# Antibody design against a fungal ricin B lectin domain

The target is a ricin B lectin domain-containing protein from the Agaricineae, a group of mushroom-forming fungi. The sequence used may represent just one domain of it.

Target sequence: MAQIESNTRYIIRNKKAGTVIDLSGSDNHSVLGWNRHGGENQQWELIQENDGQWEFKNVATGKYLKFDGEAKDGEPLIASDEPYGWDIWPDEQDPSGVRICVHNTRQVVDLSDHGNPANGTPVTLWWGWQPGENQVWIFERV

The binder is an antibody Fv with this starting sequence: VH: QVQLVQSGAEVKKPGASVKVSCKAFGYTLIVGSIHWVRQAPGQGLEWVGWIKPFSGFTNYAQKFQGRVTMTRDTSISTAYMELSRLRSDDTAVYYCARMVLTILGLDIWGQGTMVTVSS VL: DIQMTQSPSSVSASVGDRVTIACRASESVSNFLNWYQQRPGKAPQLLIYAASRLQSGVPSRFSGSGSGTDFTLTINSLQPEDFATYYCQQDSSYPYTFGGGTKLEIK

Predicted structure:
Amino acid sequence: MAQIESNTRYIIRNKKAGTVIDLSGSDNHSVLGWNRHGGENQQWELIQENDGQWEFKNVATGKYLKFDGEAKDGEPLIASDEPYGWDIWPDEQDPSGVRICVHNTRQVVDLSDHGNPANGTPVTLWWGWQPGENQVWIFERV
Amino acid sequence: QVQLVQSGAEVKKPGASVKVSCKAFGYTLIVGSIHWVRQAPGQGLEWVGWIKPFSGFTNYAQKFQGRVTMTRDTSISTAYMELSRLRSDDTAVYYCARMVLTILGLDIWGQGTMVTVSS
Amino acid sequence: DIQMTQSPSSVSASVGDRVTIACRASESVSNFLNWYQQRPGKAPQLLIYAASRLQSGVPSRFSGSGSGTDFTLTINSLQPEDFATYYCQQDSSYPYTFGGGTKLEIK
Repeated sequence: MAQIESNTRYIIRNKKAGTVIDLSGSDNHSVLGWNRHGGENQQWELIQENDGQWEFKNVATGKYLKFDGEAKDGEPLIASDEPYGWDIWPDEQDPSGVRICVHNTRQVVDLSDHGNPANGTPVTLWWGWQPGENQVWIFERV
Repeated sequence: QVQLVQSGAEVKKPGASVKVSCKAFGYTLIVGSIHWVRQAPGQGLEWVGWIKPFSGFTNYAQKFQGRVTMTRDTSISTAYMELSRLRSDDTAVYYCARMVLTILGLDIWGQGTMVTVSS
Repeated sequence: DIQMTQSPSSVSASVGDRVTIACRASESVSNFLNWYQQRPGKAPQLLIYAASRLQSGVPSRFSGSGSGTDFTLTINSLQPEDFATYYCQQDSSYPYTFGGGTKLEIK
């Protein structure tokens, strides 16, 4: 069962690939799938807004998980100084994991290339689908 | 099989309250949202609001704000809608229905609960 | 509130006919438009979501089209079991709203 608490730090693991959401230390901007090493650039503080949306603040940089422009398939995720509120939906088939969704859309956080486990695989937006295990994320408390 | 089963019909006087239950079977209640939709006799469908059982957050149509309360008890897989200060134009069948992210449509509906408000 | 206007309010047709039902939103709802079928005495059932996507288990004779403000539900080769009332519904903005319904009578 997913348990996600406000003001709490997590490492966010992809159900399919086993890699984690990593803010690249080389540019402090690119958001990638990467083998877990536990560094602060792989740690995200979850902050719940009054409307129930969630901000994902990177522990290393203080920047927030976001994207530029319109939500669309293939849009890369980035780190931004500007906070952004995400919806969290427990996965229908495995509610110990969740989908991270652009508010009022069907676009979700997706490990690209069908969940390729290689380090550096871009994390993007994509239309949510079933079983879509590369779009299912396990929150592991730090 | 996935289904939603609602509590039985209610007859109430104006000014009273009613609480309708919606029990989920065949899926985990925290998945998706539970919406409440009503239908007056011979009339169309009217959205009342939703609850997200995972968080407990709610969103109510402004028409019902202040009179409706939606809750859930995940331990018994049940969502609830309570409507207070009933009046005769609240007479309707009240449905609960599920919405999941990958569809964003009300894909599973309860059988409906008739609420009759008469003096 | 986004008003959803359905037309016609009722239609009579024969088995095998093609029937088209229109739904117009008072402002753009993009593709956030669903269609439901409600048989007499029963709860509604989802037919089409995201304007054009067919729900699992729904016969392929049903289809939806449109985006923005103008949407259409089409039933090709009408069957006796298609006797029902059909509703469109937007889920683009709160409150979610339904069209007034279209009653389909089969002769």

The site spans strands and loops. The strands contribute Gln48, Asp87, Trp89, Pro90, Arg99, Cys101, Val108 and Trp127, while the loops supply Glu92, Pro95 and the stretch from His103 to Arg106.

Binder residues always carry a VH or VL label, and unlabelled residues belong to the target. Numbering runs sequentially along each chain, without an antibody scheme. Every structure here, and every gain, loss or lack of change, is estimated by computation rather than measured.

## The VL loops beside Arg106

The variant VL Ala50→Val is expected to be a weaker binder than the starting design. The alanine, in CDR-L2, only grazes Arg106, and valine makes no lasting target contact. Elsewhere, new contacts form with Ile4 and Asn104, but CDR-H3 loses its packing against Val108 and Trp129. Extra hydrophobic bulk seems to offer little beside a charged arginine.

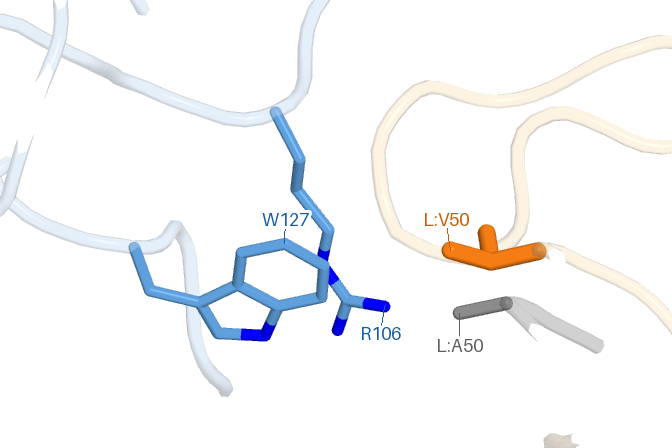
VL Ala50→Val near Arg106 and Trp127, with the old side chain in gray, the new one in orange and target residues in blue. Only one of the repeated predictions is pictured each time, with dashes for its possible hydrogen bonds; the discussion ignores those that don't recur across predictions.

Pairing VL Ala50→Glu with VL Asp91→Thr is expected to give a stronger binder. The glutamate forms a salt bridge with Arg106, while the threonine in CDR-L3 gives up the aspartate's faint contact with that arginine. Packing against Val108 and Trp129 is lost here too, so that loss does not distinguish the two variants. Charge pairing is the likeliest explanation, though neither mutation is tested alone. Both are carried forward as the running best.

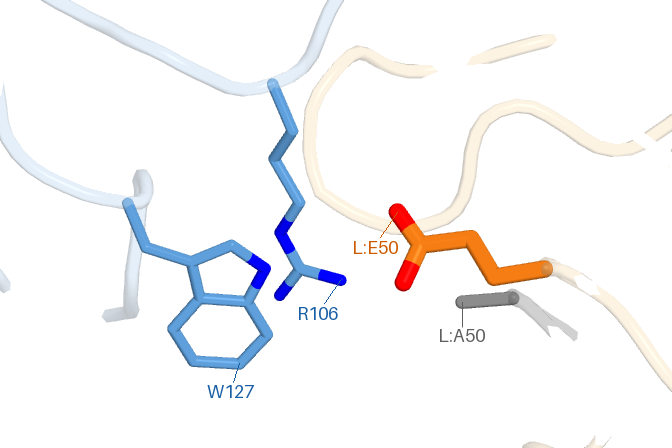
VL Ala50→Glu with target Arg106 and Trp127.

## The VH loops at Gln48 and Glu92

With VH Gly32→Met and VH Phe57→His, the design is expected to be a weaker binder than the running best. In CDR-H1, methionine merely brushes Trp89, as glycine does. The phenylalanine in CDR-H2 lies against Gln48, Asp51 and Gly52, and histidine lets go of Asp51. A smaller, more polar ring may cover this patch less well, although the methionine could share the blame.

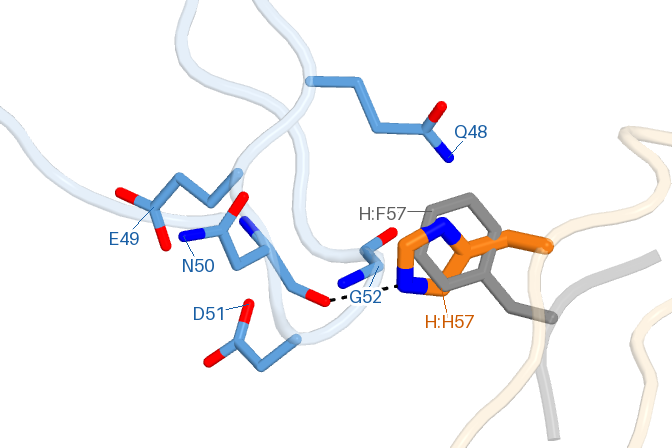
VH Phe57→His beside the target stretch from Gln48 to Gly52.

VH Phe57→Arg alone is expected to make a much weaker binder. Arginine hydrogen-bonds to the backbone of Asn50 and still meets Gly52, but it leaves Gln48 and Asp51, and VH Phe54 loses Ala2. Even with acidic residues nearby, this patch appears to prefer a flat, nonpolar ring to a flexible positive side chain.

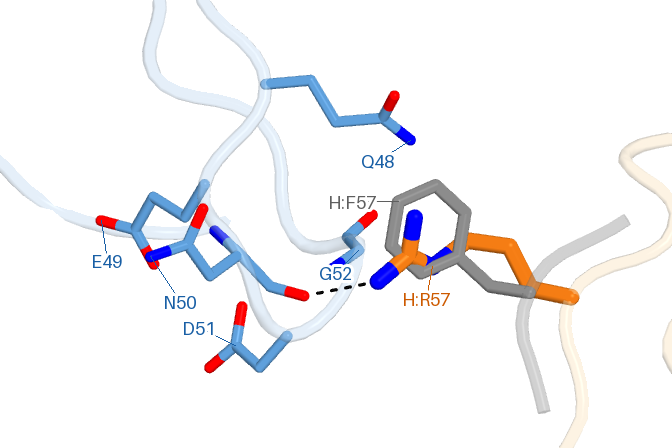
VH Phe57→Arg with target Gln48, Asn50, Asp51 and Gly52.

A much weaker binder is also expected from VH Thr102→Glu, in CDR-H3. The threonine hydrogen-bonds to Glu92 through both its side chain and its backbone. Glutamate keeps the backbone bond to Arg106 and the packing against Gln130, but trades the Glu92 bonds for a close approach of negative charges. Repulsion and lost hydrogen bonding probably act together.

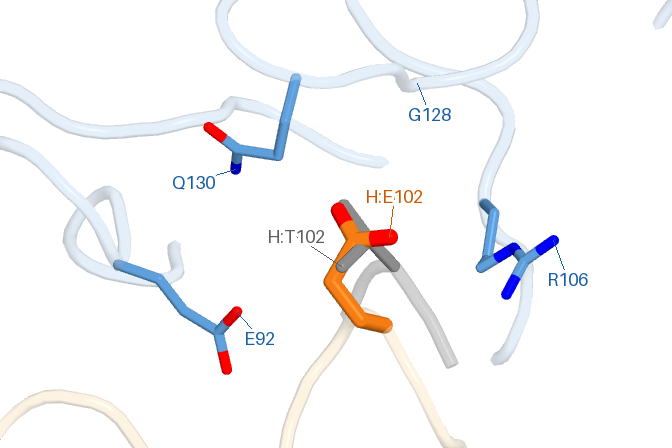
VH Thr102→Glu among target Glu92, Arg106, Gly128 and Gln130.

The variant VH Val31→His is expected to be a far weaker binder. This CDR-H1 valine rests against Glu92 and Pro95. With histidine, the modelled placement is too uncertain to interpret. The larger ring may not fit, but the contacts cannot establish that.

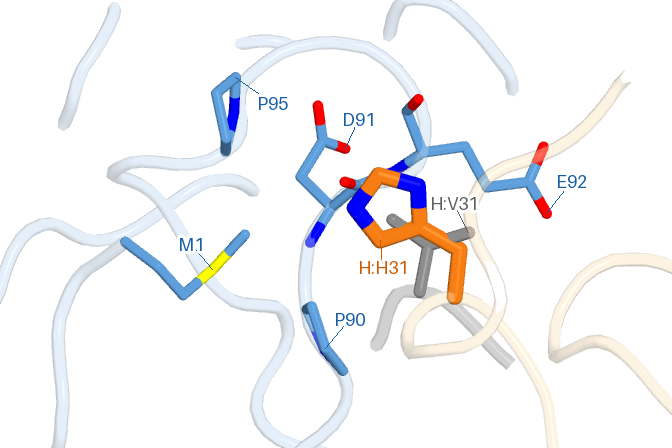
VH Val31→His near target Pro90, Glu92 and Pro95.

## CDR-H3 and its neighbours between Trp89 and Arg106

Together, VH Leu104→Arg and VL Phe32→Tyr are expected to produce a stronger binder. The arginine preserves the leucine's packing against Thr105 and Arg106 and extends it to Asn104. In CDR-L1, tyrosine keeps the ring contact with Thr105 and adds a hydrogen bond to the backbone of Arg106. Elsewhere, VH Ser33 and VH Lys52 settle against Trp89, and VH Leu101 regains Val108. Each mutation adds a contact while keeping the old ones, so either could contribute. Both join the running best.

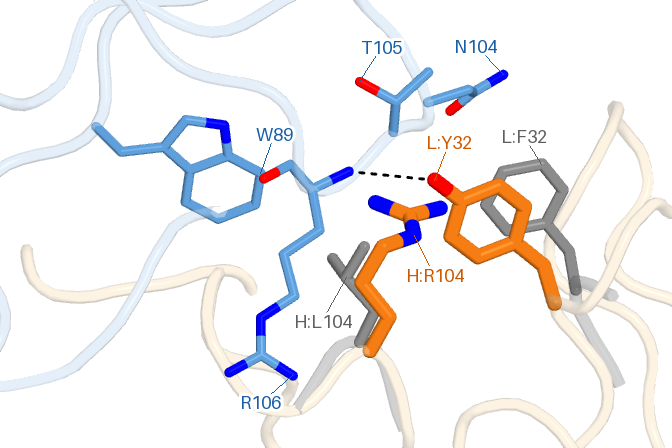
VH Leu104→Arg and VL Phe32→Tyr with target Trp89, Asn104, Thr105 and Arg106.

Combining VH Leu101→Asp with VL Tyr32→Ser is expected to yield a much weaker binder. The leucine nestles among Trp89, Arg99, Cys101 and Val108. Aspartate abandons this largely hydrophobic cluster and puts its charge near Glu92, while serine retains none of the tyrosine's steady contacts. The antibody shifts on the target, and the salt bridge from VH Lys52 to Asp87 breaks. Replacing a well-packed hydrophobic group with an acid is a plausible cause, though the serine's share is unknown.

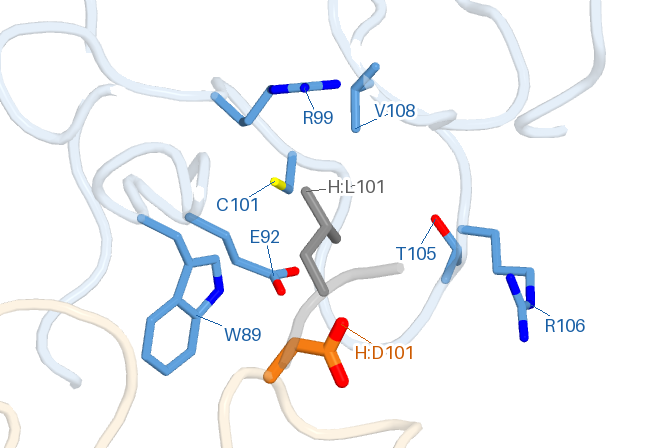
VH Leu101→Asp with target Trp89, Glu92, Arg99, Cys101 and Val108.

The variant carrying VH Leu101→Tyr and VL Thr91→Pro is likewise expected to be a much weaker binder. Tyrosine reaches Trp89 and Arg99 but misses Cys101 and Val108, and neighbouring VH Thr102 loses its backbone bond to Glu92. The ring may be too bulky to sit where leucine does. Proline skims Asn104 just as threonine does, but an effect on the shape of CDR-L3 cannot be excluded.

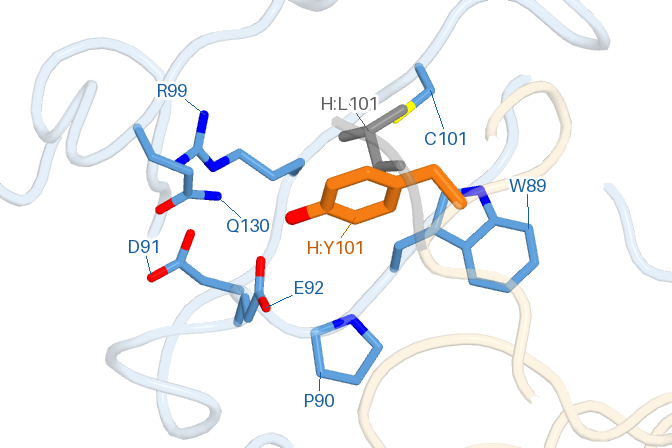
VH Leu101→Tyr near target Trp89, Glu92, Arg99 and Cys101.

A weaker binder is expected when VH Ser55→Leu accompanies VH Leu101→Ile. VH position 55, in CDR-H2, stays at the margin near Gln48. Isoleucine holds Trp89 and Cys101 but loses Arg99 and Val108, and both the Asp87 salt bridge and the backbone bond to Glu92 disappear. Leucine and isoleucine differ only in branching, so shape may matter as well as hydrophobicity, although this pair does not isolate the effect.

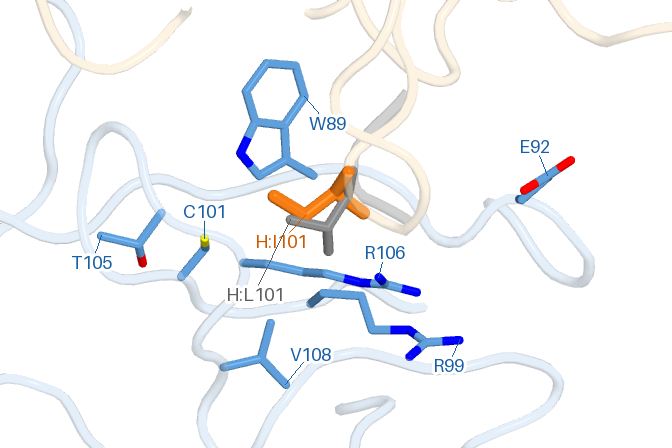
VH Leu101→Ile with target Trp89, Arg99, Cys101 and Val108.

## The target loops at Pro95 and Asn104

VH Thr28→Phe with VL Ser93→Gly is expected to leave binding about the same. The CDR-H1 phenylalanine turns a glancing contact with Pro95 into real packing, while the CDR-L3 glycine, like serine, hardly engages Asn104. The added packing brings no evident benefit, and neither mutation is kept.

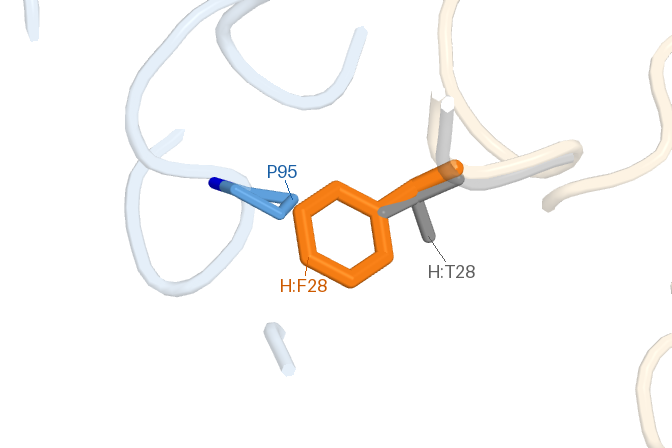
VH Thr28→Phe beside target Pro95.

VL Tyr94→Glu, in CDR-L3, is expected to make a stronger binder. The tyrosine both packs against and hydrogen-bonds to His103 and Asn104, and glutamate keeps the bonds without the packing. VH Arg104 also gains a hydrogen bond to Asn104, though VL Glu50 loses some packing against Arg106. This polar loop seems to value hydrogen-bond partners above aromatic surface. The mutation enters the running best.

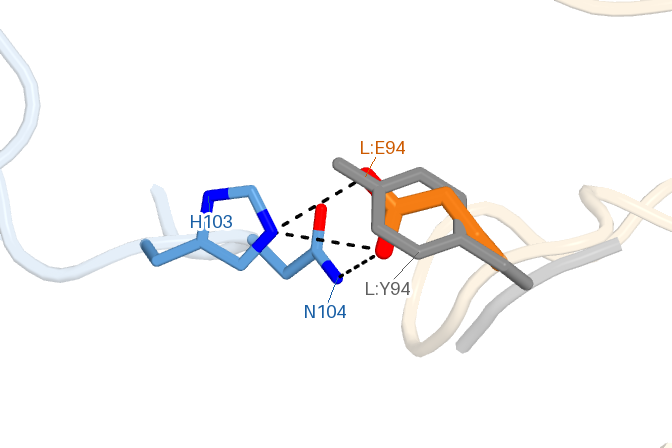
VL Tyr94→Glu with target His103 and Asn104.

Binding is expected to be essentially unchanged by VH Thr28→Gln. Glutamine only brushes Met1 and Pro95, much as threonine brushes Pro95. Taken with the phenylalanine result, this suggests a tolerant edge position. The threonine stays.

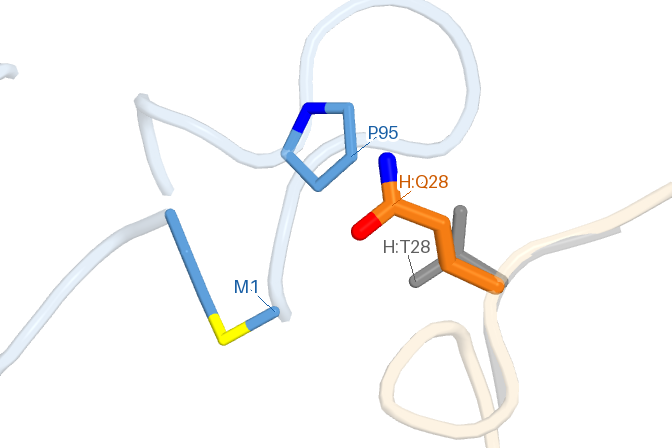
VH Thr28→Gln near target Met1 and Pro95.

## CDR-H1 and the VL contacts

The pair VH Ser33→Pro and VL Glu50→Asp is expected to give a weaker binder. Proline keeps the serine's contact with Trp89. Aspartate retains the Arg106 salt bridge and the packing against Trp127, but lacks the glutamate's hydrogen bond to that tryptophan. Contacts around Glu92 also rearrange: VH Arg98 gains a salt bridge to it, while VH Thr102 loses its hydrogen bonds to it. Either the shorter acid or the rigid proline could be responsible.

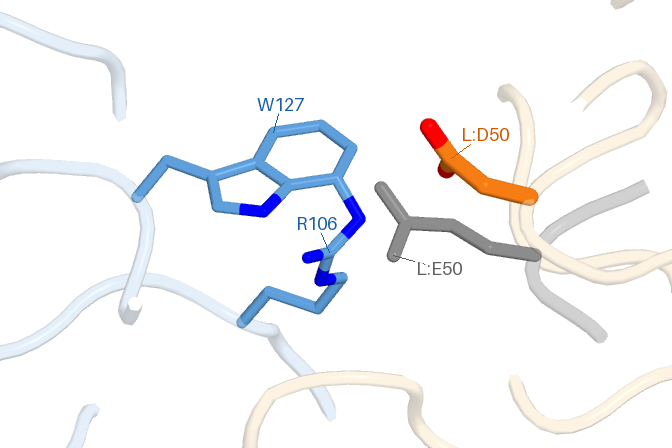
VL Glu50→Asp with target Arg106 and Trp127.

The variant VL Tyr32→Thr is expected to bind about as well as the running best. Threonine gives up the Thr105 packing and the bond to the Arg106 backbone, and only grazes Asn104. The contacts do not explain why this costs so little, but the tyrosine appears dispensable in this background. The mutation is not adopted.

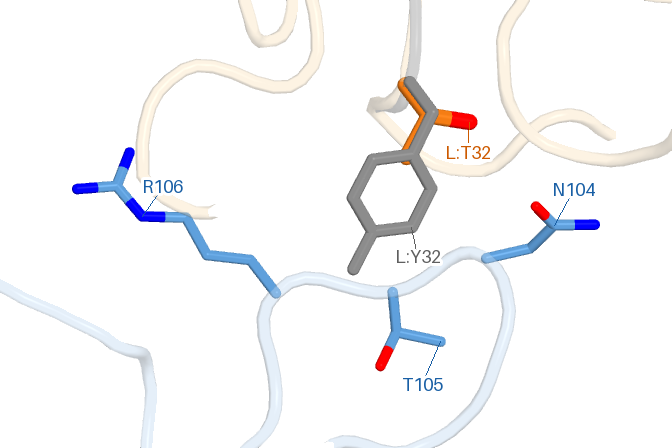
VL Tyr32→Thr beside target Asn104, Thr105 and Arg106.

With VH Ile30→Met and VL Glu94→Thr, a weaker binder is expected. Methionine lies against Met1 instead of Pro90, and threonine loses the hydrogen bonds to His103 and Asn104. Asn104 also loses its bond from VH Arg104 and its packing with VL Tyr96. Threonine may be too short to sustain this network, though leaving Pro90 could matter too.

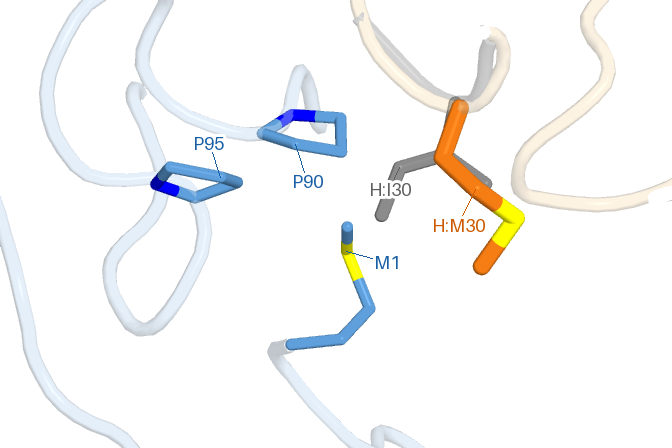
VH Ile30→Met with target Met1, Pro90 and Pro95.

## The whole interface

The overall best design carries VH Leu104→Arg, VL Phe32→Tyr, VL Ala50→Glu, VL Asp91→Thr and VL Tyr94→Glu. It is expected to be a much stronger binder than the start, and its interface is modelled with confidence.

Final sequence: VH: QVQLVQSGAEVKKPGASVKVSCKAFGYTLIVGSIHWVRQAPGQGLEWVGWIKPFSGFTNYAQKFQGRVTMTRDTSISTAYMELSRLRSDDTAVYYCARMVLTIRGLDIWGQGTMVTVSS VL: DIQMTQSPSSVSASVGDRVTIACRASESVSNYLNWYQQRPGKAPQLLIYEASRLQSGVPSRFSGSGSGTDFTLTINSLQPEDFATYYCQQTSSEPYTFGGGTKLEIK

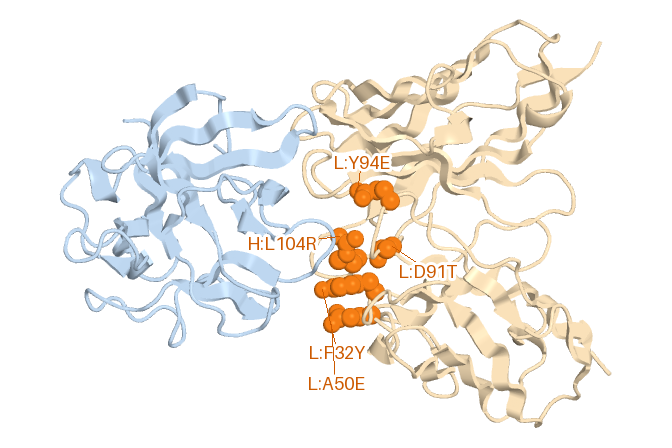
The final complex, with the target in pale blue, the binder in pale orange and side chains that differ from the start as orange spheres.

The predictions favor preserving the VH packing: leucine at VH 101 against the Trp89 cluster, phenylalanine at VH 57 over Gln48 and Gly52, and a compact valine at VH 31. At VH 102 they favor threonine, a neutral hydrogen-bond donor for Glu92.

Around the His103 to Arg106 loop, they favor polar side chains with reach. These are glutamate at VL 94 for His103 and Asn104 and, on evidence from paired mutations, glutamate at VL 50 for Arg106 and Trp127 and arginine at VH 104 for Asn104. VH 28 and VL 32 appear more forgiving.

The predictions argue against acids in CDR-H3 near Glu92, a change of shape at VH 101, histidine at VH 31, valine at VL 50, and polar or charged replacements for VH Phe57.